The target is a DUF1905 domain-containing protein from Actinomycetes.

Target sequence: MPATDKPVQEMDTTFTSQIETDGAFATFLTVPGSAELFGTRRPVKVGGTIDGHPFTATLMPSGEGPHWLPIKAALKKAVGKDKGDEVTVHLQQRLS

Starting nanobody, numbered sequentially along the chain: QVQLVESVGGLVQPGDSLRLSCAASGPDFGKYLMAWFRQVPGKEREFVSHIFFRDATYYADSVEGRFTISRDSAKRTVYLQMNTLAPEDTAAYYCAALDYEDADDFDEGGFDSWGQGTLVTVSS

This is the structural model for those sequences.
């Protein structure tokens, strides 16, 4: 079974999370329960919305914990929020 | 763009340990996801490990429990501690870096910056 060669899978998962930072450059969200949701701690490419703004991203392994969702600069500007602010994430597709 | 230089590898016996280092130069060390890959001649480079901000780590199944990636941000250096080495670990080891803003792909093709590689040979 080619478990690693997946077509786009639709999903309908919504969560809230606070924007986190690490150093001057890294802005990200924790994706609660993501290892269980996706059945892996490997990187997972997803799409959806953050506060209604569309995005795609590769969820990053955090080791033993849930994945992190990177917020790139353009998306951060569109959402208009910063460290400590809460956003609503709607995951709509798993792309890998 | 970051420049990466790996330490000299070596010839070791099965069961030995070896520590590789990778010195990074250039601005903004903290924005990079740092990784180790390895390549047996004639094969594609394969993922070994990466380390991300807050020292989050991830390992290939074949090395988990035996290898440890770490870094020292003050020295701008990433390390790979390789324990319990076996002949199948013989390979050229490459340090790689990926800008956080470009973090769409964590396999070989997603990394922008590469060291020259360093050979580790484990006797059979």
């Amino acid at each position: 079974m080619p478990a690693t060669d997946k077509p786009v899978q639709e999903m309908d998962t919504t969560f809230t999370s606070q924007i986190e930072t690490d150093g001057a450059f890294a802005t990200f969200l924790t994706v609660p329960g993501s290892a269980e949701l996706f059945g892996t701690r490997r990187p997972v490419k997803v799409g959806g919305t953050i506060d209604g703004h569309p995005f795609t991203a590769t969820l990053m392994p955090s080791g033993e914990g849930p994945h992190w969702l990177p917020i790139k600069a353009a998306l951060k500007k569109a959402v208009g929020k910063d460290k400590g602010d809460e956003v609503t994430v709607h995951l709509q597709q798993r792309l890998s | 763009q970051v420049q990466l230089v790996e330490s000299v590898g070596g010839l070791v016996q099965p069961g030995d340990s070896l520590r590789l280092s990778c010195a990074a130069s250039g601005p903004d060390f903290g924005k990079y996801l740092m990784a180790w890959f390895r390549q047996v001649p004639g094969k594609e480079r394969e993922f070994v490990s990466h380390i991300f901000f807050r020292d989050a780590t991830y390992y290939a199944d074949s090395v988990e429990g035996r290898f440890t990636i770490s870094r020292d941000s003050a020295k701008r250096t990433v390390y790979l501690q390789m324990n319990t080495l076996a002949p199948e670990d013989t390979a050229a080891y490459y340090c790689a870096a990926l800008d956080y803003e470009d973090a769409d792909d964590f396999d070989e093709g997603g990394f922008d910056s590469w060291g020259q590689g360093t050979l580790v040979t484990v006797s059979s």

All structures and outcomes here were computed, and none came from a binding measurement.

## Mutant 1

The binder's CDR3 received two substitutions, Y to R at position 100 and E to I at position 101. Y100 had rested against target A26, M60 and P70 and hydrogen-bonded to the T27 backbone, while E101 had touched target K72 and A73 and bonded to the A73 backbone.

The mutant ranked lower than the starting design. R100 only grazed target F25 and A73, and I101 lay against A26 and P70. Losing the ring's packing and the backbone hydrogen bonds probably outweighed the new hydrophobic contact.

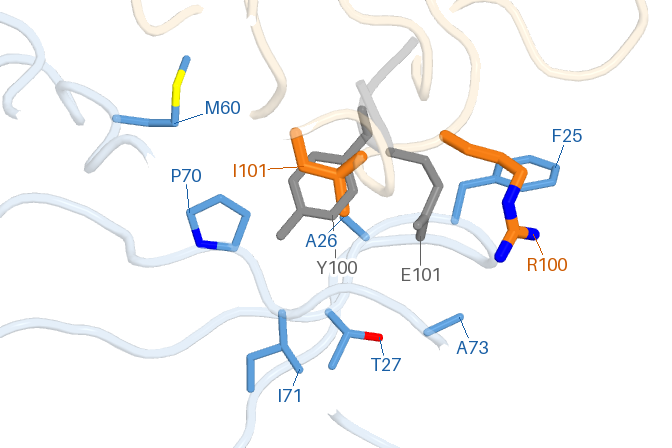
Y to R at position 100 and E to I at position 101 near target A26, M60, P70 and A73, with old side chains gray, new ones orange and target residues blue. Each close-up shows one of several predicted models, with close polar atoms joined by dashes; the text counts only contacts that most of the models share.

## Mutant 2

R to N at position 54 in CDR2 was paired with F to Q at position 106 in CDR3. R54 had formed a salt bridge with target E20, hydrogen-bonded to T21 and D22, and lain against F28 and W68. F106 had covered target P43, T58 and M60.

Computed binding went down sharply, and the complex could not be modelled reliably. Asparagine lacks arginine's reach and charge, and glutamine is polar, so either may have contributed.

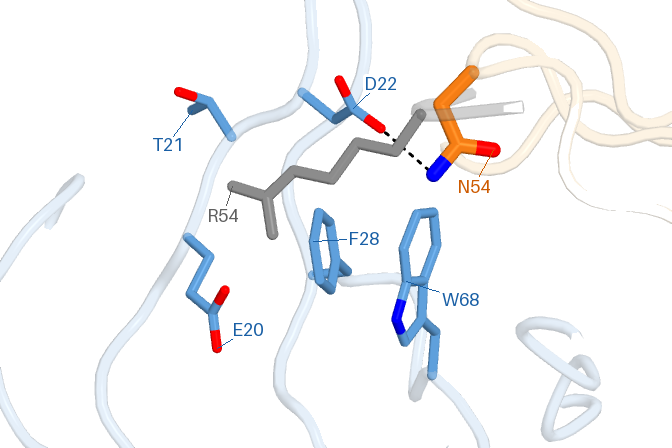
R to N at position 54, with target E20, D22, F28 and W68.

## Mutant 3

Both substitutions lay in CDR2: R to Y at position 54 and Y to H at position 58. R54 had spanned target E20, D22, F28 and W68, and Y58 had leaned on target R42, P43 and P61.

This pair came out far behind in the prediction, with no dependable binding geometry. Tyrosine cannot form a salt bridge and histidine offers the prolines a smaller ring, but their effects could not be separated.

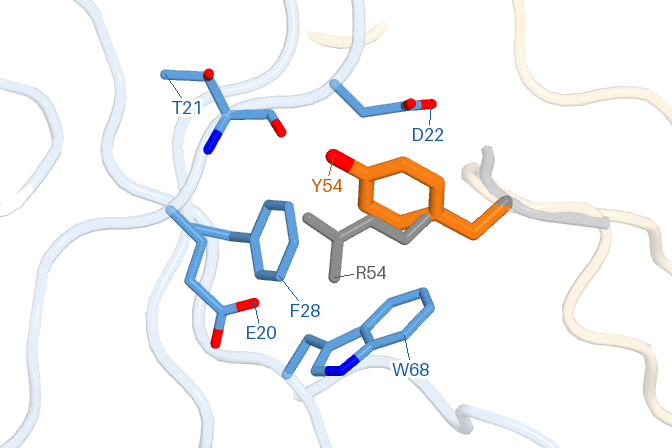
R to Y at position 54, overlaid on the earlier design's pose beside target E20, D22, F28 and W68.

## Mutant 4

This mutant combined K to M at position 31 in CDR1 with D to E at position 104 in CDR3. K31 had touched target F25. D104 had made a salt bridge with target K72 and a hydrogen bond from its own backbone to T58.

Predicted affinity was much lower, and the binder's placement was uncertain. Both changes were chemically modest, and the contacts did not explain so large a loss.

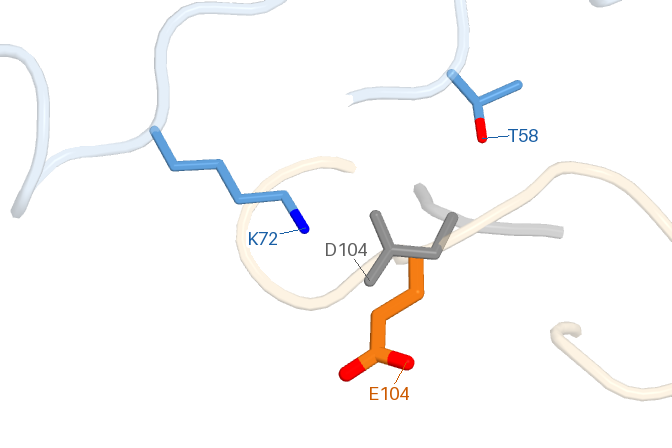
D to E at position 104, superimposed on the earlier design's pose near target T58 and K72.

## Mutant 5

The substitutions were D to N at position 28 in CDR1 and A to I at position 103 in CDR3. D28 had sat against target F25, and A103 had only brushed target T58 and M60.

The mutant came out ahead in the prediction and became the best design so far. N28 stayed on F25, while I103 reached M60 and P70. Binder R54 gained a salt bridge with target D22, although binder D61 lost its own with target R42. Isoleucine plausibly filled nonpolar space that alanine had left open, but the neutral N28 may also have helped.

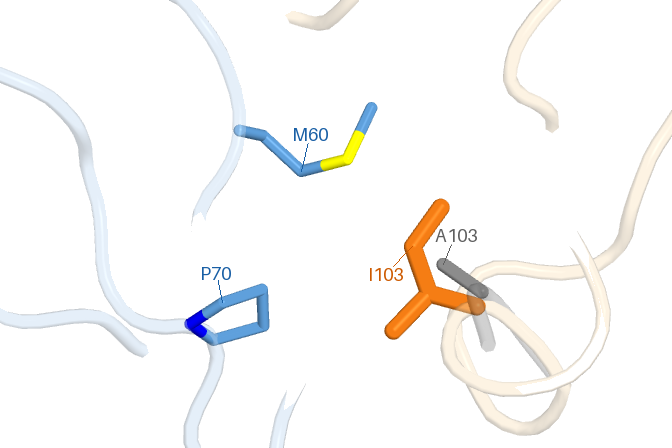
A to I at position 103, with target M60 and P70.

## Mutant 6

L to D at position 33 in CDR1 accompanied F to A at position 52 in CDR2. L33 had just reached target M60, and F52 had nestled against M60 and W68.

Against the best design so far, the pair was expected to reduce affinity greatly, and no trustworthy complex emerged. Removing a ring and adding a charge beside the same methionine probably spoiled a hydrophobic contact area.

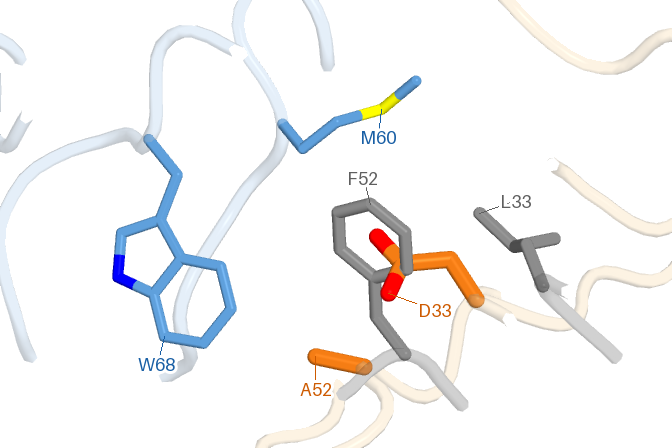
F to A at position 52 and L to D at position 33, with target M60 and W68.

## Mutant 7

A to S at position 56 in CDR2 came with Y to P at position 100. A56 had touched target S62 and W68, while Y100 had contacted A26, P70 and the T27 backbone.

The mutant ranked far lower. S56 kept W68 and hydrogen-bonded to the S62 backbone, but P100 made no lasting target contact. Proline, which removes the aromatic ring and constrains the loop, seemed the likelier cause.

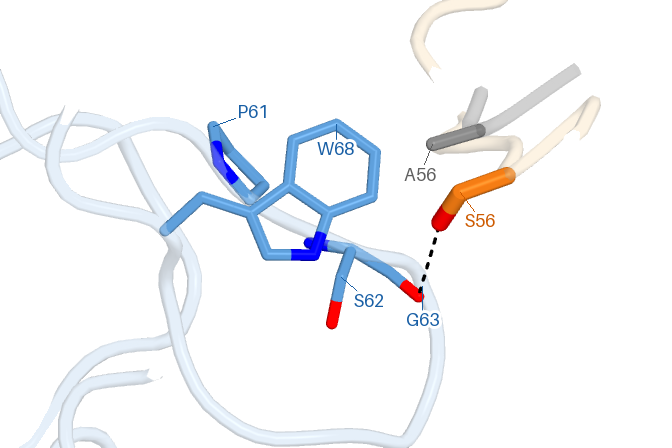
A to S at position 56, with target S62 and W68.

## Mutant 8

Two binder rings were replaced, through F to L at position 52 and F to Q at position 106. F52 had contacted target M60 and W68, and F106 had contacted P43.

Computed binding went down. L52 held M60 but no longer reached W68, while Q106 lay against P43 and M60. Flat rings may have suited these nonpolar surfaces better. Since this complex could still be modelled, Q106 alone was unlikely to explain mutant 2.

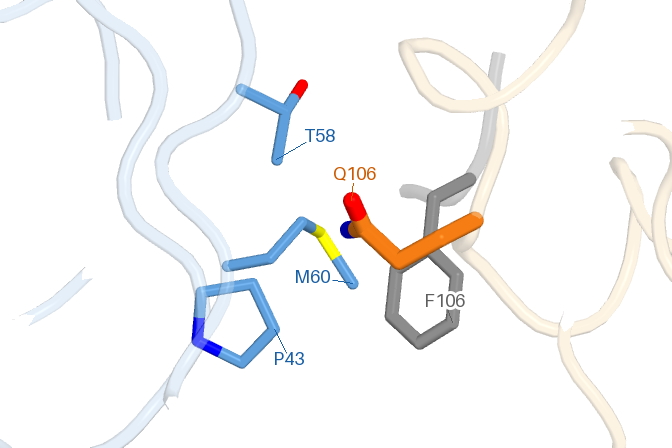
F to Q at position 106, with target P43, T58 and M60.

## Mutant 9

CDR3 was altered by F to V at position 106 and D to Y at position 107. F106 had rested on target P43, and D107 had been in marginal contact with target K45.

Predicted affinity was lower than for the best design so far. V106 only skimmed T58, Y107 took over P43, and binder F52 lost target W68. The neighboring ring apparently did not make up for the smaller side chain at 106.

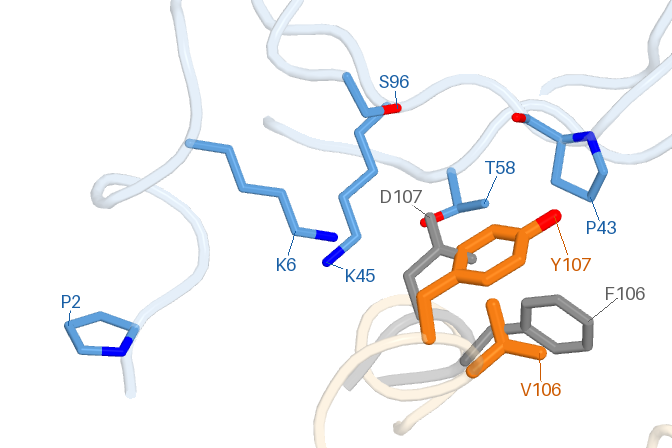
D to Y at position 107 and F to V at position 106, with target P43, K45 and T58.

## Mutant 10

R to M at position 54 was combined with Y to S at position 100. R54 had formed salt bridges with target E20 and D22 and touched F28 and W68. Y100 had engaged target A26, T27 and P70.

This mutant fell behind in the prediction. M54 still lay along D22, F28 and W68 but had no salt bridges, and S100 had no persistent contact. Methionine seemed to imitate the nonpolar stem of arginine, leaving the missing charge and the missing ring as plausible causes.

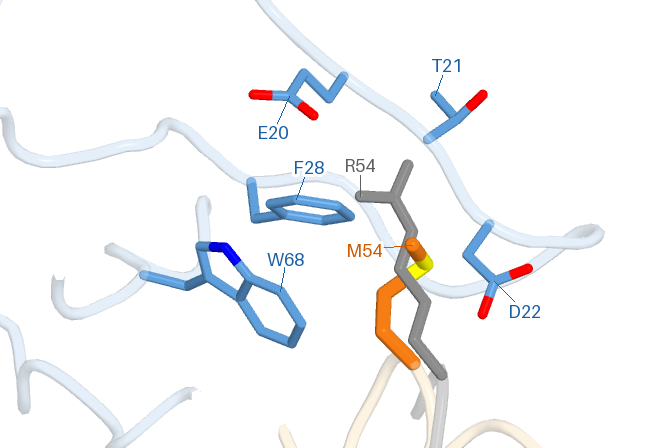
R to M at position 54, with target E20, D22, F28 and W68.

## Mutant 11

The substitutions were L to I at position 33 and R to K at position 54. L33 had been at the edge of target M60, and R54 had paired with E20 and D22 while lying on F28 and W68.

Computed binding dropped steeply. I33 still grazed M60. K54 kept the E20 salt bridge but lost the one to D22 and the W68 contact, and binder E101 let go of target K72 and A73. Positive charge alone appeared insufficient, though the contacts did not explain why this fared worse than the methionine mutant.

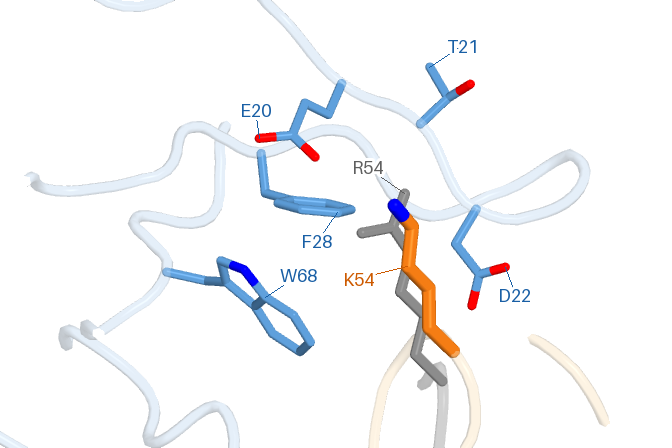
R to K at position 54, with target E20, D22, F28 and W68.

## Mutant 12

L to I at position 33 was tried with E to M at position 108 in CDR3. L33 had lightly touched target M60, and E108 had formed a salt bridge with target K45.

The mutant ranked lower, and neither new residue kept a stable target contact. The lost salt bridge was one possible cause, but the branched isoleucine, shared with mutant 11, may also have disturbed the binder's own packing.

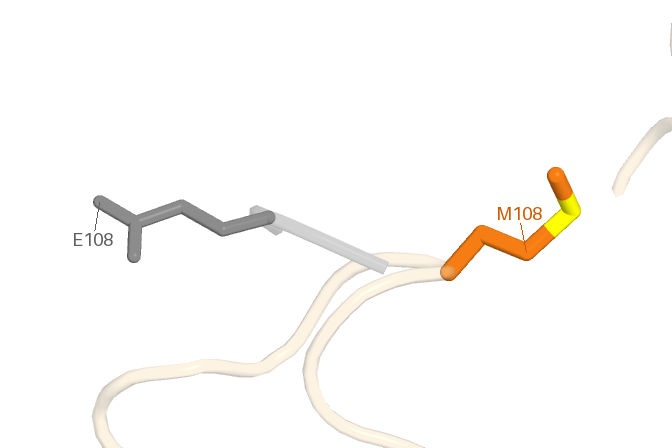
E to M at position 108, with the old binder overlaid on the new pose and no target residue near enough to draw.

## Mutant 13

H to M at position 50 in CDR2 was joined by E to S at position 108. H50 had sat against target P61, and E108 had paired with target K45.

Predicted affinity was much higher, making this the best design so far. M50 only brushed M60, and S108 made no consistent contact. However, binder F52 now reached target P61, and binder D61 regained its salt bridge with target R42. The gain may have been indirect, with a flexible methionine letting its neighbors settle, although neither substitution was tested alone. The salt bridge from E108 was evidently dispensable.

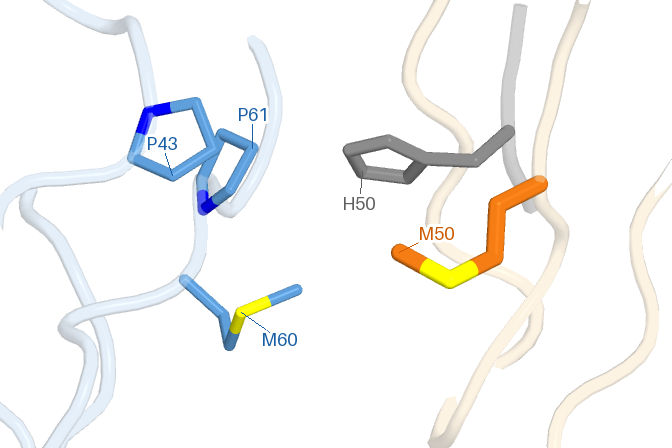
H to M at position 50, with target P43, M60 and P61.

## Mutant 14

F to Y at position 52 was paired with L to V at position 98 in CDR3. F52 had covered target M60, P61 and W68, whereas L98 had no regular target contact.

Computed binding went up, and both substitutions were carried into the best design so far. Y52 kept the ring's contacts and added a hydrogen bond to the P61 backbone, a plausible source of the gain. V98 stayed off the target but may have shifted CDR3: binder D104 bonded to target K45 and T58, while Y100 lost T27, P70 and I71.

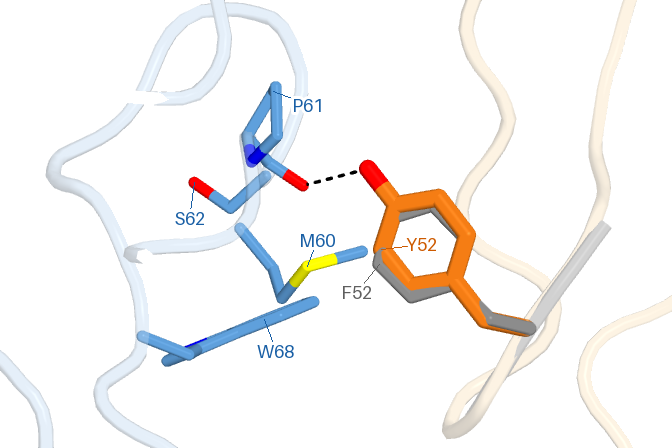
F to Y at position 52, with target M60, P61 and W68.

## Mutant 15

CDR2 received M to K at position 50 and F to I at position 53. M50 had skimmed target P43 and M60, while F53 had been surrounded by target D22, A26, F28, M60 and W68.

The pair was expected to reduce affinity severely, and the model found no convincing arrangement. Lysine probably put a charge in nonpolar surroundings, and isoleucine may have underfilled the ring's site.

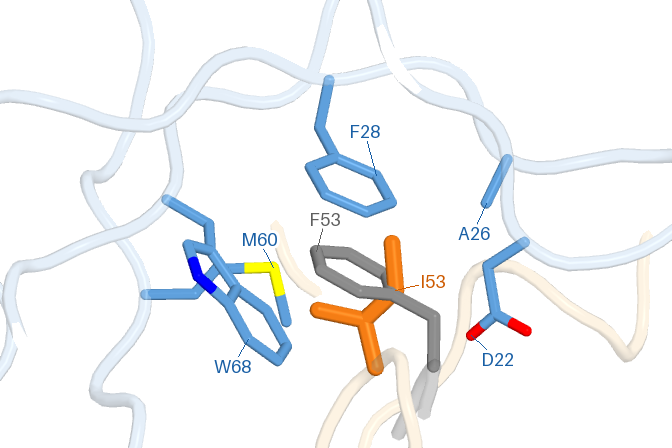
F to I at position 53, with target D22, A26, F28, M60 and W68.

## Mutant 16

This mutant carried N to W at position 28 and F to L at position 53. N28 had touched target F25, and F53 had occupied the site lined by D22, A26, F28, M60 and W68.

It came out far behind in the prediction. W28 failed to hold any target contact, and L53 lost A26 and M60. As with isoleucine, an aliphatic side chain seemed unable to replace the ring, though the lost F25 contact may have added to the cost.

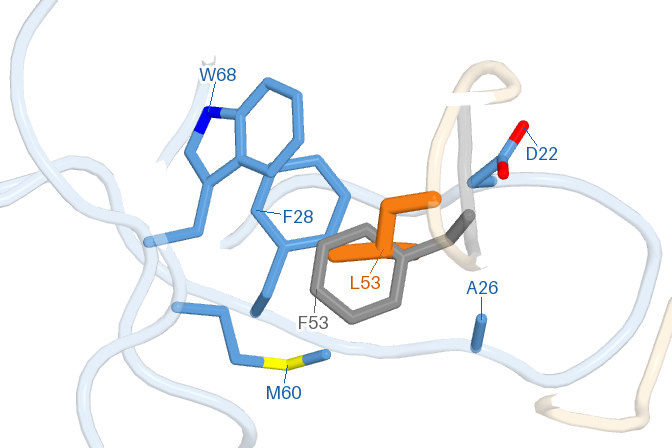
F to L at position 53, with target A26, F28, M60 and W68.

## Mutant 17

Y to F at position 100 accompanied F to V at position 106. Y100 had lain against target F25 and A26, and F106 against P43, T58 and M60.

Predicted affinity was lower. F100 kept only A26, and binder E101 lost target K72 and A73. V106 retained the same partners but presumably covered them less fully. The tyrosine hydroxyl may also have helped position the loop.

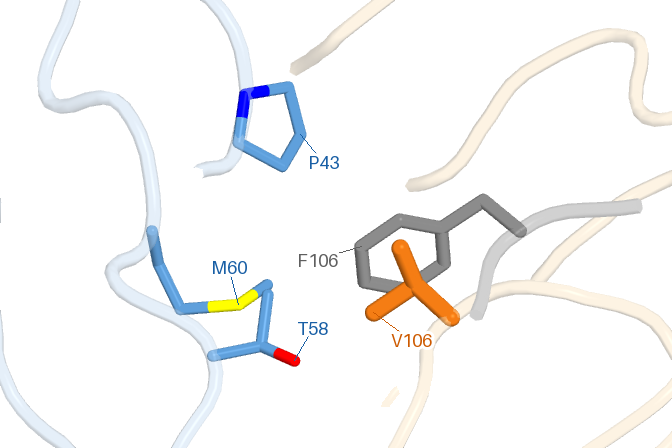
F to V at position 106, with target P43, T58 and M60.

## Mutant 18

The substitutions were Y to R at position 52 and A to V at position 56. Y52 had contacted target M60, P61 and W68 and bonded to the P61 backbone, and A56 had touched W68.

The mutant ranked far lower, with no reliably modelled complex. Arginine likely suited this hydrophobic patch poorly, and valine may have crowded W68.

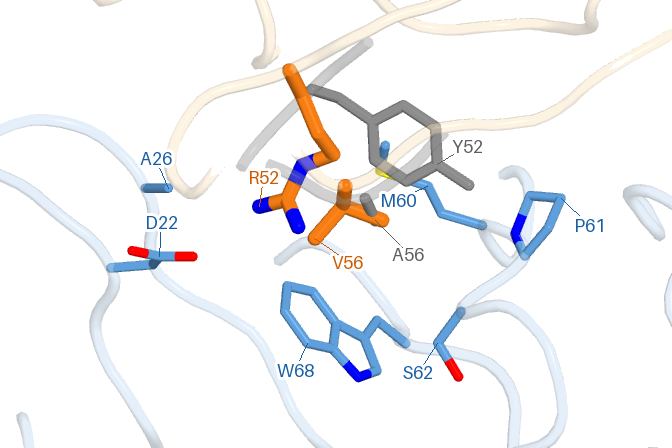
Y to R at position 52 and A to V at position 56, with target M60, P61 and W68.

## The final design

Mutant 14 was the best overall, combining the substitutions of mutants 5, 13 and 14. It ranked far higher than the starting design, and its interface was predicted with confidence.

Final sequence: QVQLVESVGGLVQPGDSLRLSCAASGPNFGKYLMAWFRQVPGKEREFVSMIYFRDATYYADSVEGRFTISRDSAKRTVYLQMNTLAPEDTAAYYCAAVDYEDIDDFDSGGFDSWGQGTLVTVSS

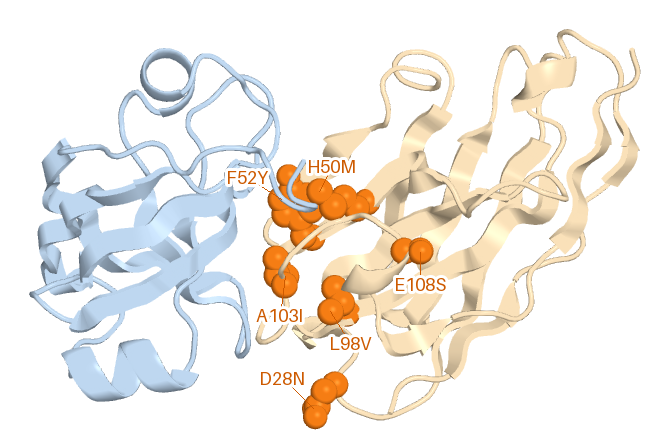
The whole final complex, with the target pale blue, the binder pale orange and side chains that differ from the start as orange spheres.

## What the target wants

The predictions favored aromatic cover for the target's nonpolar surface. Binder F53 sat among target A26, F28, M60 and W68, with Y52 beside it bonding to the P61 backbone. Binder Y58 and F106 flanked target P43, Y100 rested on F25 and A26, and the aliphatic I103 met M60.

Around these, the favored design kept arginine at 54, which offered a charge to target E20 and a long side chain to F28 and W68. Binder D61 and D104 paired with target R42 and K45, and E101 bonded to the A73 backbone. Methionine at 50 and serine at 108 were favored together despite little direct contact.

Designs were predicted to fare worse when they lost the rings at 52, 53, 100 or 106, replaced R54 or L33, or put a charge at 33, 50 or 52. Because every mutant carried two substitutions, these preferences remained inferences about individual positions.